# Nanobody mutations against a polymerase nucleotidyl transferase domain-containing protein

The target was a polymerase nucleotidyl transferase domain-containing protein from Alphaproteobacteria.

Target sequence: MEKQDIIAKLRENEAALRALGVTHAALFGSRARGDHRPDSDIDIMIEVDPGAQISLYEYVGLKEQIAGFFGVPVDVVSHEALKPAIRPAVTADAIYAF

Starting nanobody, numbered sequentially rather than by an antibody scheme: EVQLVESGGGVVQPGGSLRLSCAASGFTVSSSLMSWVRQAPGKGPEWVSSIFRRSGSTYYADSVKGRFTISRDNSKNTLYLQMNSLRPEDTALYYCAREDDGIYGGSEKSSQGTLVTVSS

Predicted starting complex, target first:
């Protein structure tokens, strides 16, 4: 699954993700750079509305829902949980679906 | 309990190489966002490199990009930092950390570190 297909899947599900409190979703990591192995996990970064106050249970459900969009394993990372020093490096390679 | 033990530091001349190790217990390195951080004398902590969970995607601070390589060995549950072309400004206490990534938010954990001195 190439980066354009991944972005398209995220965009197709934008309304559902926004209903769950997701404000931005992006591909990052080796697949965004194009240097991934064919079997590597997809790295997805999300931003969640802080006002939504999403519980740990709701986060697990969100992660599983996003993983269900794809035919390969997915790692979901919260932008807000990343240390400020790491965020610019990840964001520089990121491809936002929304 | 989560534990991280660093090793491999030492004194090396400019242009030299070192490999740092971070042996982990109480959690699986390949299931975690792992980082190397350094702290030079009289300065605050500086992020050096990270490797993401199962994807293994790597990121580097601009100051070390092209010279340092983060990796891991899942069979030994160990994180590595290969440092090449070392410079005096790389002199610091280096430590590894498990980072919180928001979803499987295990607590951030780090340990005592290993000292790297680059001097002629």
């Amino acid at each position: 699954m190439e980066k354009q297909d991944i972005i398209a899947k995220l965009r197709e599900n934008e309304a559902a993700l926004r209903a769950l409190g997701v404000t931005h979703a992006a591909l990052f990591g080796s697949r965004a750079r194009g240097d991934h192995r064919p079997d590597s996990d997809i790295d997805i970064m999300i931003e969640v509305d802080p006002g939504a106050q999403i519980s740990l249970y709701e986060y697990v459900g969100l992660k599983e829902q996003i993983a269900g969009f794809f035919g390969v394993p997915v790692d979901v990372v919260s932008h807000e949980a990343l240390k400020p020093a790491i965020r610019p490096a990840v964001t520089a390679d990121a491809i936002y679906a929304f | 309990e989560v534990q991280l033990v660093e090793s491999g530091g030492g004194v090396v001349q400019p242009g030299g190489s070192l490999r740092l190790s971070c042996a982990a217990s109480g959690f699986t390195v390949s299931s975690s966002l792992m980082s190397w951080v350094r702290q030079a004398p009289g300065k605050g902590p500086e992020w050096v490199s990270s490797i993401f969970r199962r994807s293994g995607s790597t990121y580097y601070a601009d100051s070390v990009k092209g010279r340092f390589t983060i990796s891991r060995d899942n069979s030994k549950n160990t994180l590595y930092l290969q440092m090449n072309s070392l410079r005096p400004e790389d002199t610091a206490l280096y430590y590894c950390a498990r980072e919180d990534d928001g979803i499987y938010g295990g607590s951030e954990k780090s340990s005592q570190g290993t000292l790297v001195t680059v001097s002629s």

Every structure and effect on binding was a computational prediction, not a measurement.

## 1. p.Ser50Phe

The mutation p.Ser50Phe was predicted to render the binder less potent than the starting design. Ser50 had only grazed target Ile86, and the variant could not be placed reliably. The site may have lacked room for a ring.

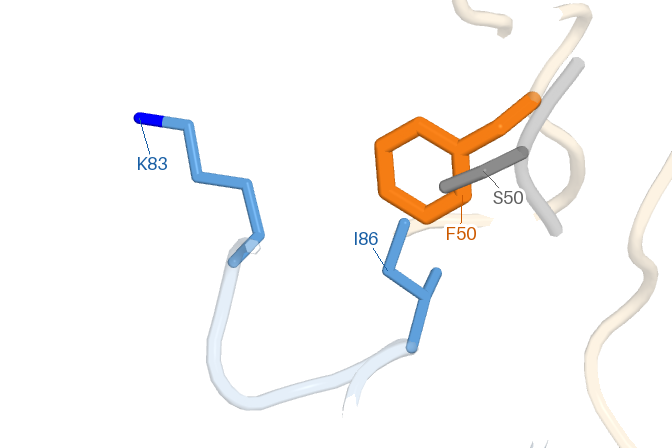
p.Ser50Phe near target Lys83 and Ile86, with the old side chain gray, the new one orange and target residues blue. Each close-up shows one of several predicted models, with close polar atoms joined by dashes; the description keeps to bonds found in a majority of the models.

## 2. p.Arg54Lys

The p.Arg54Lys variant was expected to bind less avidly than the starting design. Arg54 had formed salt bridges with target Asp41 and Asp75 and a hydrogen bond to the target's Val74 backbone. Lysine gave no dependable pose, so keeping the positive charge was apparently not enough.

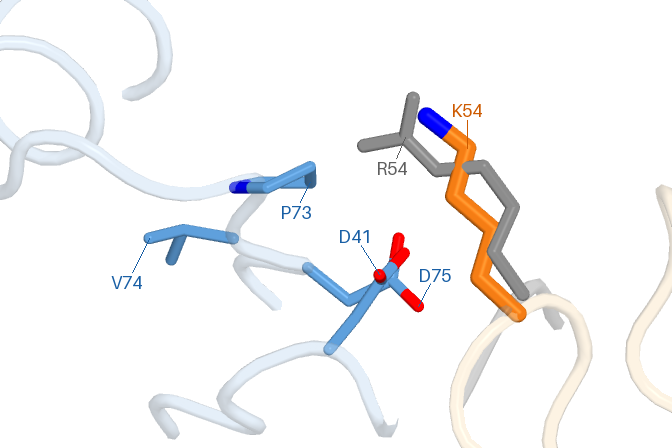
p.Arg54Lys beside target Asp41, Val74 and Asp75.

## 3. p.Phe52Ile/p.Asp100Met

With p.Phe52Ile/p.Asp100Met, predicted binding went down. Phe52 had nestled against target Phe28, Val77, Leu82 and Val90, while Asp100 only brushed target Ala81 and Leu82. The variant's placement was uncertain. Isoleucine may have underfilled that hydrophobic patch, though neither mutation was tested alone.

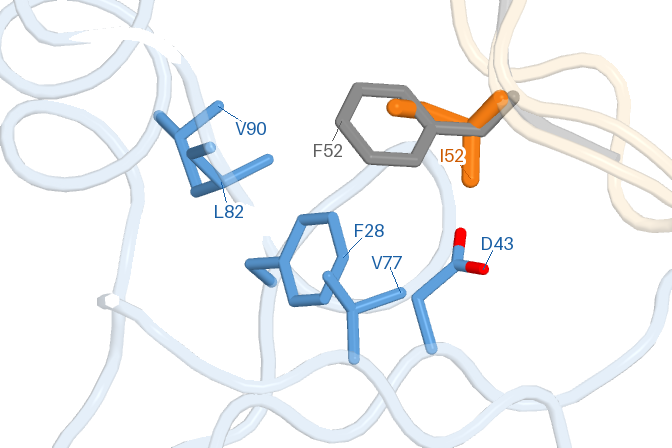
p.Phe52Ile among target Phe28, Val77, Leu82 and Val90.

## 4. p.Thr58Gln/p.Tyr59Ile/p.Glu108Asp

Together, p.Thr58Gln/p.Tyr59Ile/p.Glu108Asp were predicted to make the binder less potent than the starting design. Binder Tyr59 had covered target Phe28, Gly29, Ala89, Val90 and Asp93 and hydrogen-bonded to the Gly29 backbone. Thr58 had skimmed target Arg33, and Glu108 had no lasting partner. No clear pose emerged, plausibly because the tyrosine was lost.

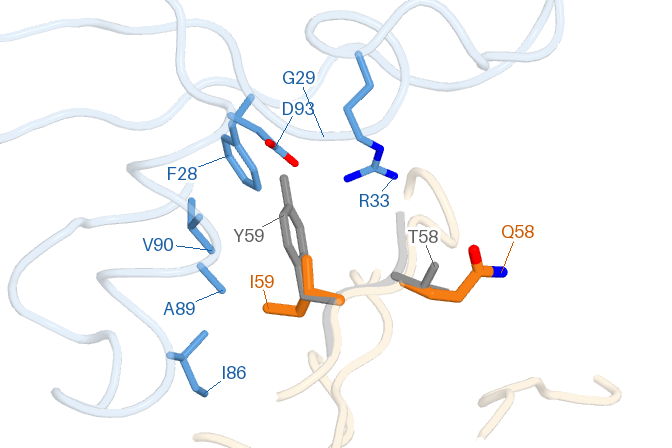
p.Thr58Gln/p.Tyr59Ile laid onto the earlier pose, with target Phe28, Gly29, Arg33 and Val90.

## 5. p.Thr58Tyr/p.Tyr59Met

The p.Thr58Tyr/p.Tyr59Met variant was expected to bind less avidly than the starting design. Its pose was also unresolved. Methionine lacked the ring and hydroxyl that binder Tyr59 had offered target Phe28 and Gly29, although added bulk near target Arg33 could also have mattered.

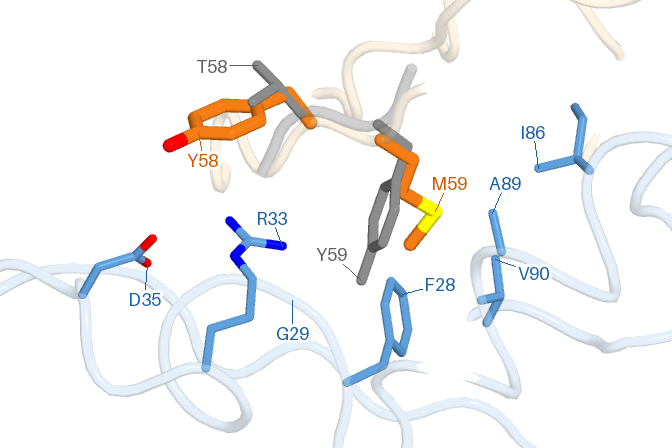
p.Thr58Tyr/p.Tyr59Met near target Phe28, Gly29 and Arg33.

## 6. p.Glu108Tyr

With p.Glu108Tyr, computed binding fell below that of the starting design. Glu108 had held no consistent target contact, yet the tyrosine variant had no reliable pose. The contacts did not explain the loss.

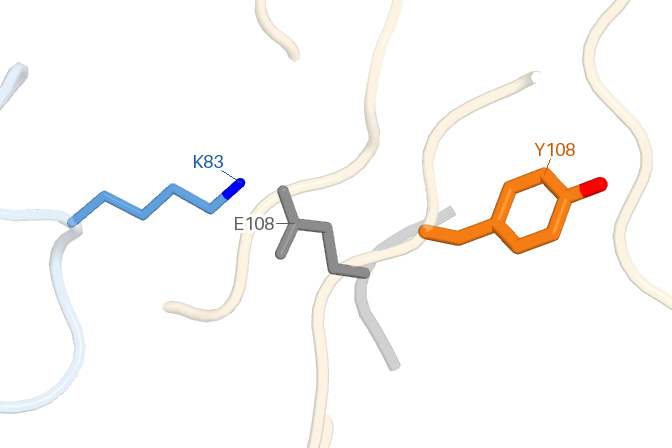
p.Glu108Tyr with target Lys83.

## 7. p.Ile103Leu/p.Ser107Thr

The pair p.Ile103Leu/p.Ser107Thr was predicted to render the binder more potent than the starting design, and both mutations were carried forward. Ile103 had rested on target Tyr59 and Lys63, whereas Leu103 reached target Val48, Ile54 and Tyr59. Neither residue at binder position 107 engaged the target steadily. Leucine, branching farther from the backbone, may have fitted this hydrophobic patch better.

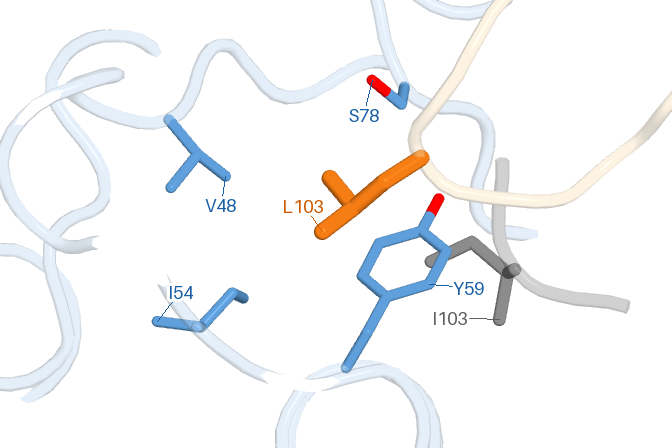
p.Ile103Leu with target Val48, Ile54, Tyr59 and Ser78, the old binder laid onto the new pose.

## 8. p.Thr107Ala

The p.Thr107Ala variant was expected to bind less avidly than design 7, the best design so far. Neither side chain made lasting target contact. Elsewhere, binder Arg54 gained a salt bridge and a backbone hydrogen bond with target Asp75, while binder Arg53 approached the like-charged target Lys63. That repulsion may have contributed indirectly.

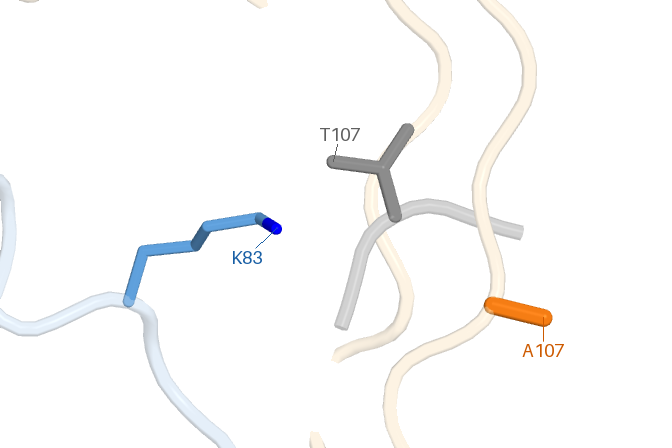
p.Thr107Ala with target Lys83.

## 9. p.Gly105His

With p.Gly105His, predicted binding dropped far below that of design 7. Gly105 had lightly touched target Glu80 and Ala81, and the variant found no convincing pose. The loop may have needed glycine's small size or backbone flexibility.

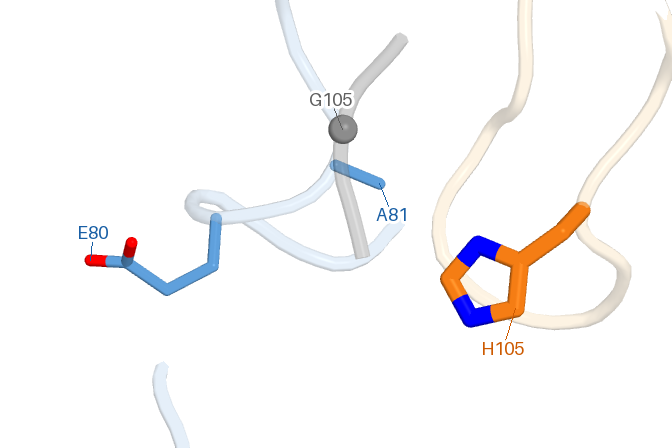
p.Gly105His laid onto the earlier pose, beside target Glu80 and Ala81.

## 10. p.Asp101Leu

The mutation p.Asp101Leu was predicted to make the binder more potent than design 7, and it was kept. Asp101 had made only glancing contact with target Tyr59 and Lys63, while Leu101 settled against target Ala81. A nonpolar side chain probably suited this surface better than a carboxylate, which is costly to strip of water.

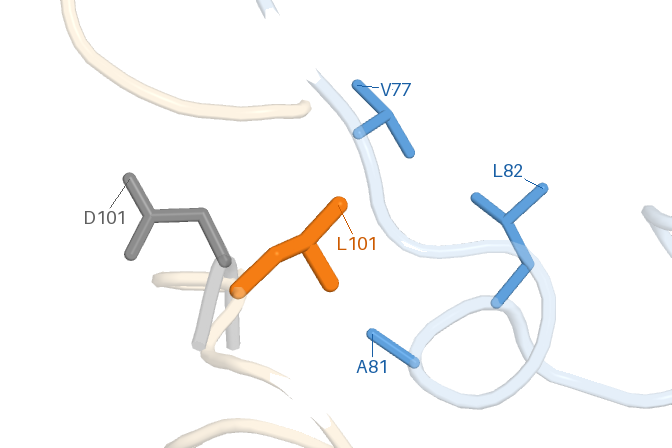
p.Asp101Leu beside target Val77, Ala81 and Leu82.

## 11. p.Ser31Asn/p.Gly102Thr/p.Glu108Met

The p.Ser31Asn/p.Gly102Thr/p.Glu108Met variant was expected to bind far less avidly than design 10, the best design so far. By then Glu108 had a salt bridge with target Lys83, which methionine could not keep. Binder position 31 stayed off the interface, and Thr102, like glycine, grazed target Tyr59, Ser78 and Ala81. Target Val77 exchanged binder Phe52 for Leu101, and binder Arg53 neared target Lys63. The lost bridge, charge repulsion or loop strain could each have contributed.

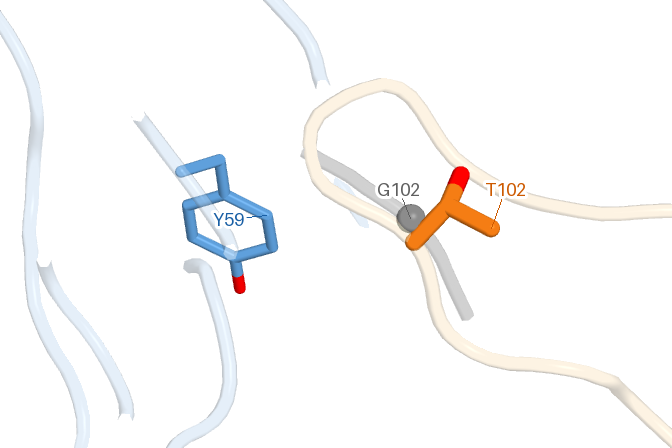
p.Gly102Thr beside target Tyr59.

## 12. p.Arg53Ile/p.Tyr59His

With p.Arg53Ile/p.Tyr59His, modelled binding went down relative to design 10. Ile53 still touched target Asp75 but lost arginine's salt bridge there and its hydrogen bond to the target's Val76 backbone. His59 kept target Val90 but lost Phe28, Ala89 and the Gly29 hydrogen bond. New backbone hydrogen bonds from binder Arg54 and Ser55 to target Asp75 apparently did not compensate.

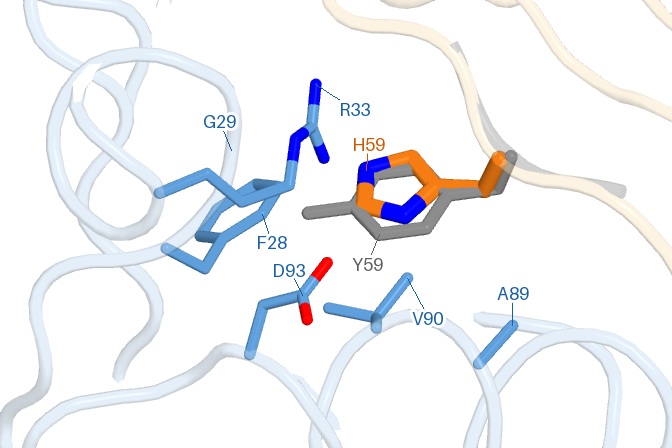
p.Tyr59His with target Phe28, Gly29, Ala89 and Val90.

## 13. p.Arg53Tyr/p.Gly102Thr/p.Leu103Phe

Combined, p.Arg53Tyr/p.Gly102Thr/p.Leu103Phe were predicted to render the binder far less potent than design 10. No trustworthy pose remained. Tyrosine could not replace Arg53's salt bridge with target Asp75, and phenylalanine may have crowded Leu103's site at target Val48, Ile54 and Tyr59. Thr102 again accompanied a large loss, but was never isolated.

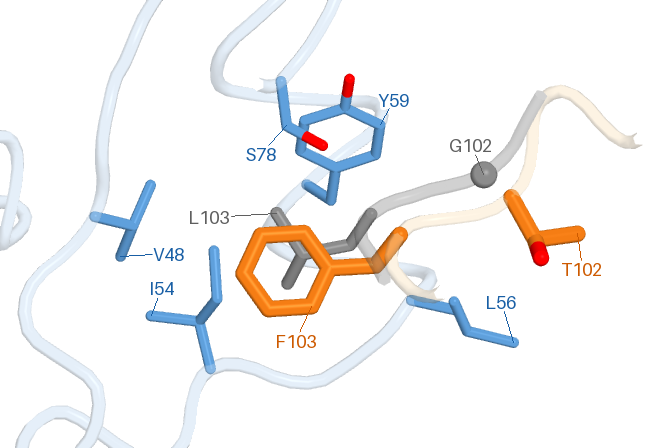
p.Gly102Thr/p.Leu103Phe near target Val48, Ile54, Tyr59 and Ser78.

## 14. p.Arg54Gln

The p.Arg54Gln variant was expected to bind about as well as design 10, and was not adopted. Gln54 still lay against target Asp41, without arginine's salt bridge or its hydrogen bond to the target's Val74 backbone. The charge therefore seemed dispensable here, leaving lysine's poorer result in the starting design unexplained.

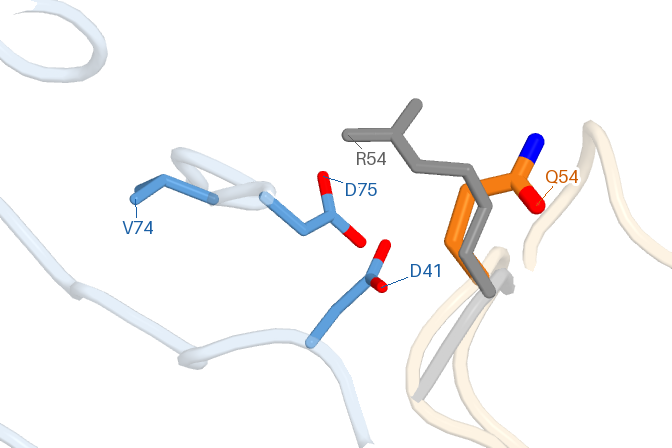
p.Arg54Gln beside target Asp41, Val74 and Asp75.

## 15. p.Arg53His/p.Ser57Arg/p.Tyr104Lys

With p.Arg53His/p.Ser57Arg/p.Tyr104Lys, predicted binding fell steeply from design 10. Ser57 had sat against target Gly29, hydrogen-bonding to target Asp43 and the Ser30 backbone, while Tyr104 skimmed target Pro50, Glu80 and Ala81. The variant could not be positioned with confidence. Arginine may have overfilled the serine's site, and histidine probably gave up Arg53's salt bridge with target Asp75.

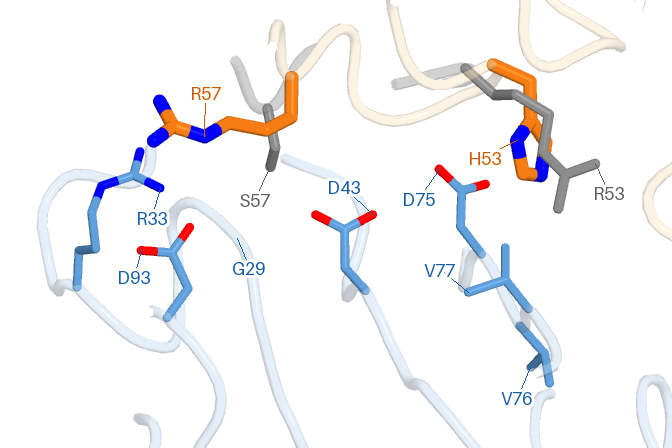
p.Arg53His/p.Ser57Arg with target Gly29, Asp43, Asp75 and Val76.

## 16. p.Val29Leu/p.Asp100Glu/p.Leu101Asp

The set p.Val29Leu/p.Asp100Glu/p.Leu101Asp was predicted to leave the binder less potent than design 10. Binder positions 29 and 100 had no stable target contact before or after. Asp101 traded leucine's contact with target Ala81 for a salt bridge with target Lys63. Together with design 10, this suggested that nonpolar packing was worth more here.

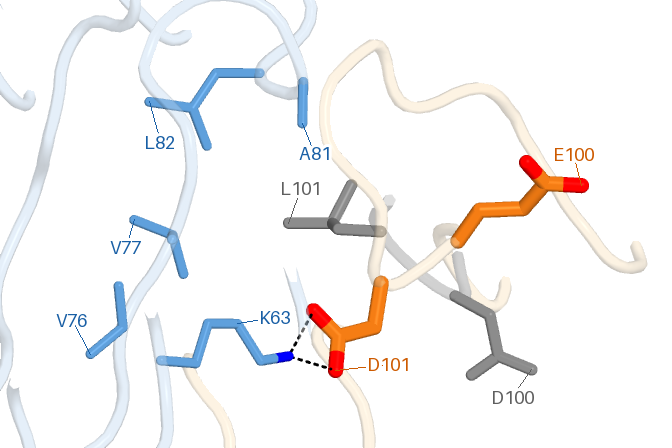
p.Asp100Glu/p.Leu101Asp with target Lys63, Val77 and Ala81.

## 17. p.Ser30Tyr/p.Ser31Asn/p.Asp100Glu

The p.Ser30Tyr/p.Ser31Asn/p.Asp100Glu variant was expected to bind more avidly than design 10, and became the best design so far. None of these positions contacted the target consistently, before or after. Binder Phe52 lost target Val77, and binder Arg53 lost its hydrogen bond to target Val76. The contacts did not account for the gain.

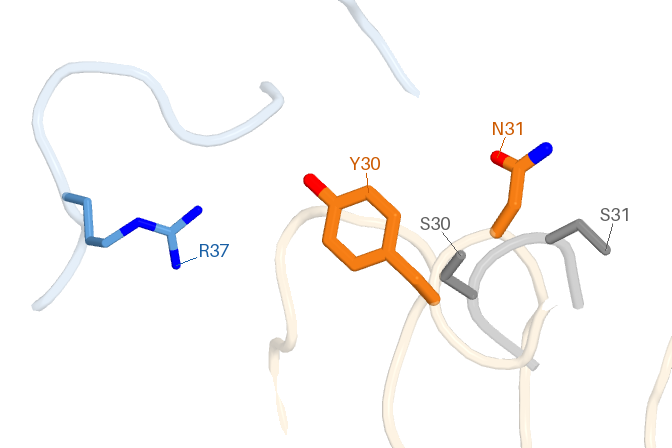
p.Ser30Tyr/p.Ser31Asn with target Arg37.

## 18. p.Ser57Leu/p.Tyr59Arg

With p.Ser57Leu/p.Tyr59Arg, computed binding went down sharply from design 17. No credible pose was found. Leucine could not supply Ser57's hydrogen bonds to target Ser30 and Asp43, and arginine put a charge where the binder's tyrosine had covered target Phe28, Ala89 and Val90. Either could have disrupted the fit.

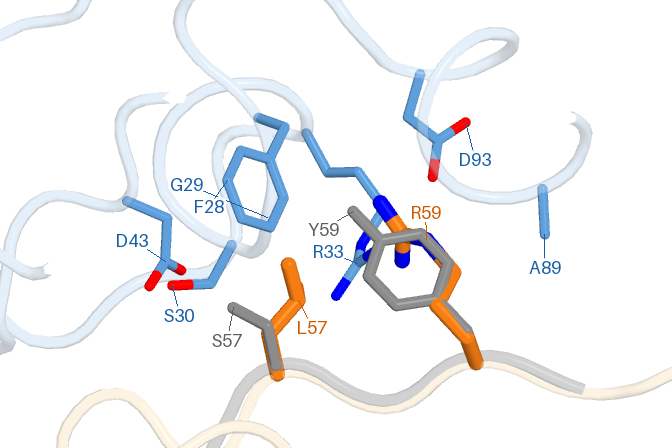
p.Ser57Leu/p.Tyr59Arg laid onto the earlier pose, with target Phe28, Gly29, Ser30 and Asp43.

## The overall best and what the target wanted

Design 17 was the overall best, carrying p.Ser30Tyr/p.Ser31Asn/p.Asp100Glu/p.Asp101Leu/p.Ile103Leu/p.Ser107Thr. It was predicted to bind far better than the starting design, with moderate confidence in its modelled interface.

Final sequence: EVQLVESGGGVVQPGGSLRLSCAASGFTVYNSLMSWVRQAPGKGPEWVSSIFRRSGSTYYADSVKGRFTISRDNSKNTLYLQMNSLRPEDTALYYCAREELGLYGGTEKSSQGTLVTVSS

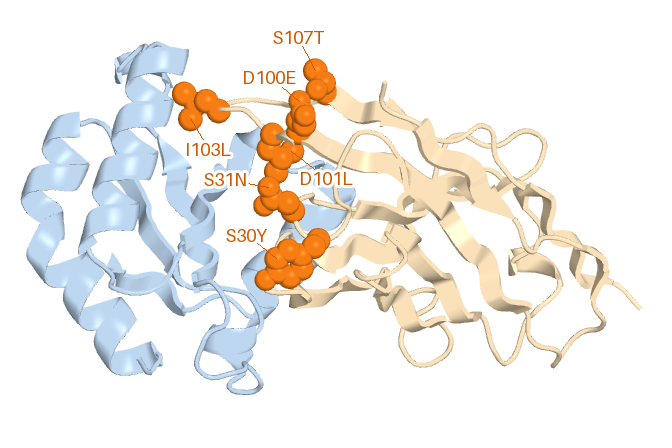
The final complex, with the target pale blue, the binder pale orange and the changed side chains as orange spheres.

The predictions favored aromatic binder residues Phe52 and Tyr59 over target Phe28 and Val90, and a small hydrogen-bonding Ser57 beside target Gly29 and Asp43. They also favored Leu103 against target Val48, Ile54 and Tyr59, and Arg53 near target Asp75. All of these preferences came from combined mutations. Binder Trp47, Ser55 and Glu99 also contacted the target but were never varied.

Single mutations supported nonpolar Leu101 against target Ala81, glycine at binder position 105, threonine over alanine at 107, and acidic Glu108, which ended up paired with target Lys83. Binder position 54, against target Asp41, tolerated glutamine in place of arginine.

The predictions argued against bulk at binder positions 50, 57 and 105, lysine at 54, aspartate at 101, replacing the binder's Tyr59 and, less certainly, threonine at 102.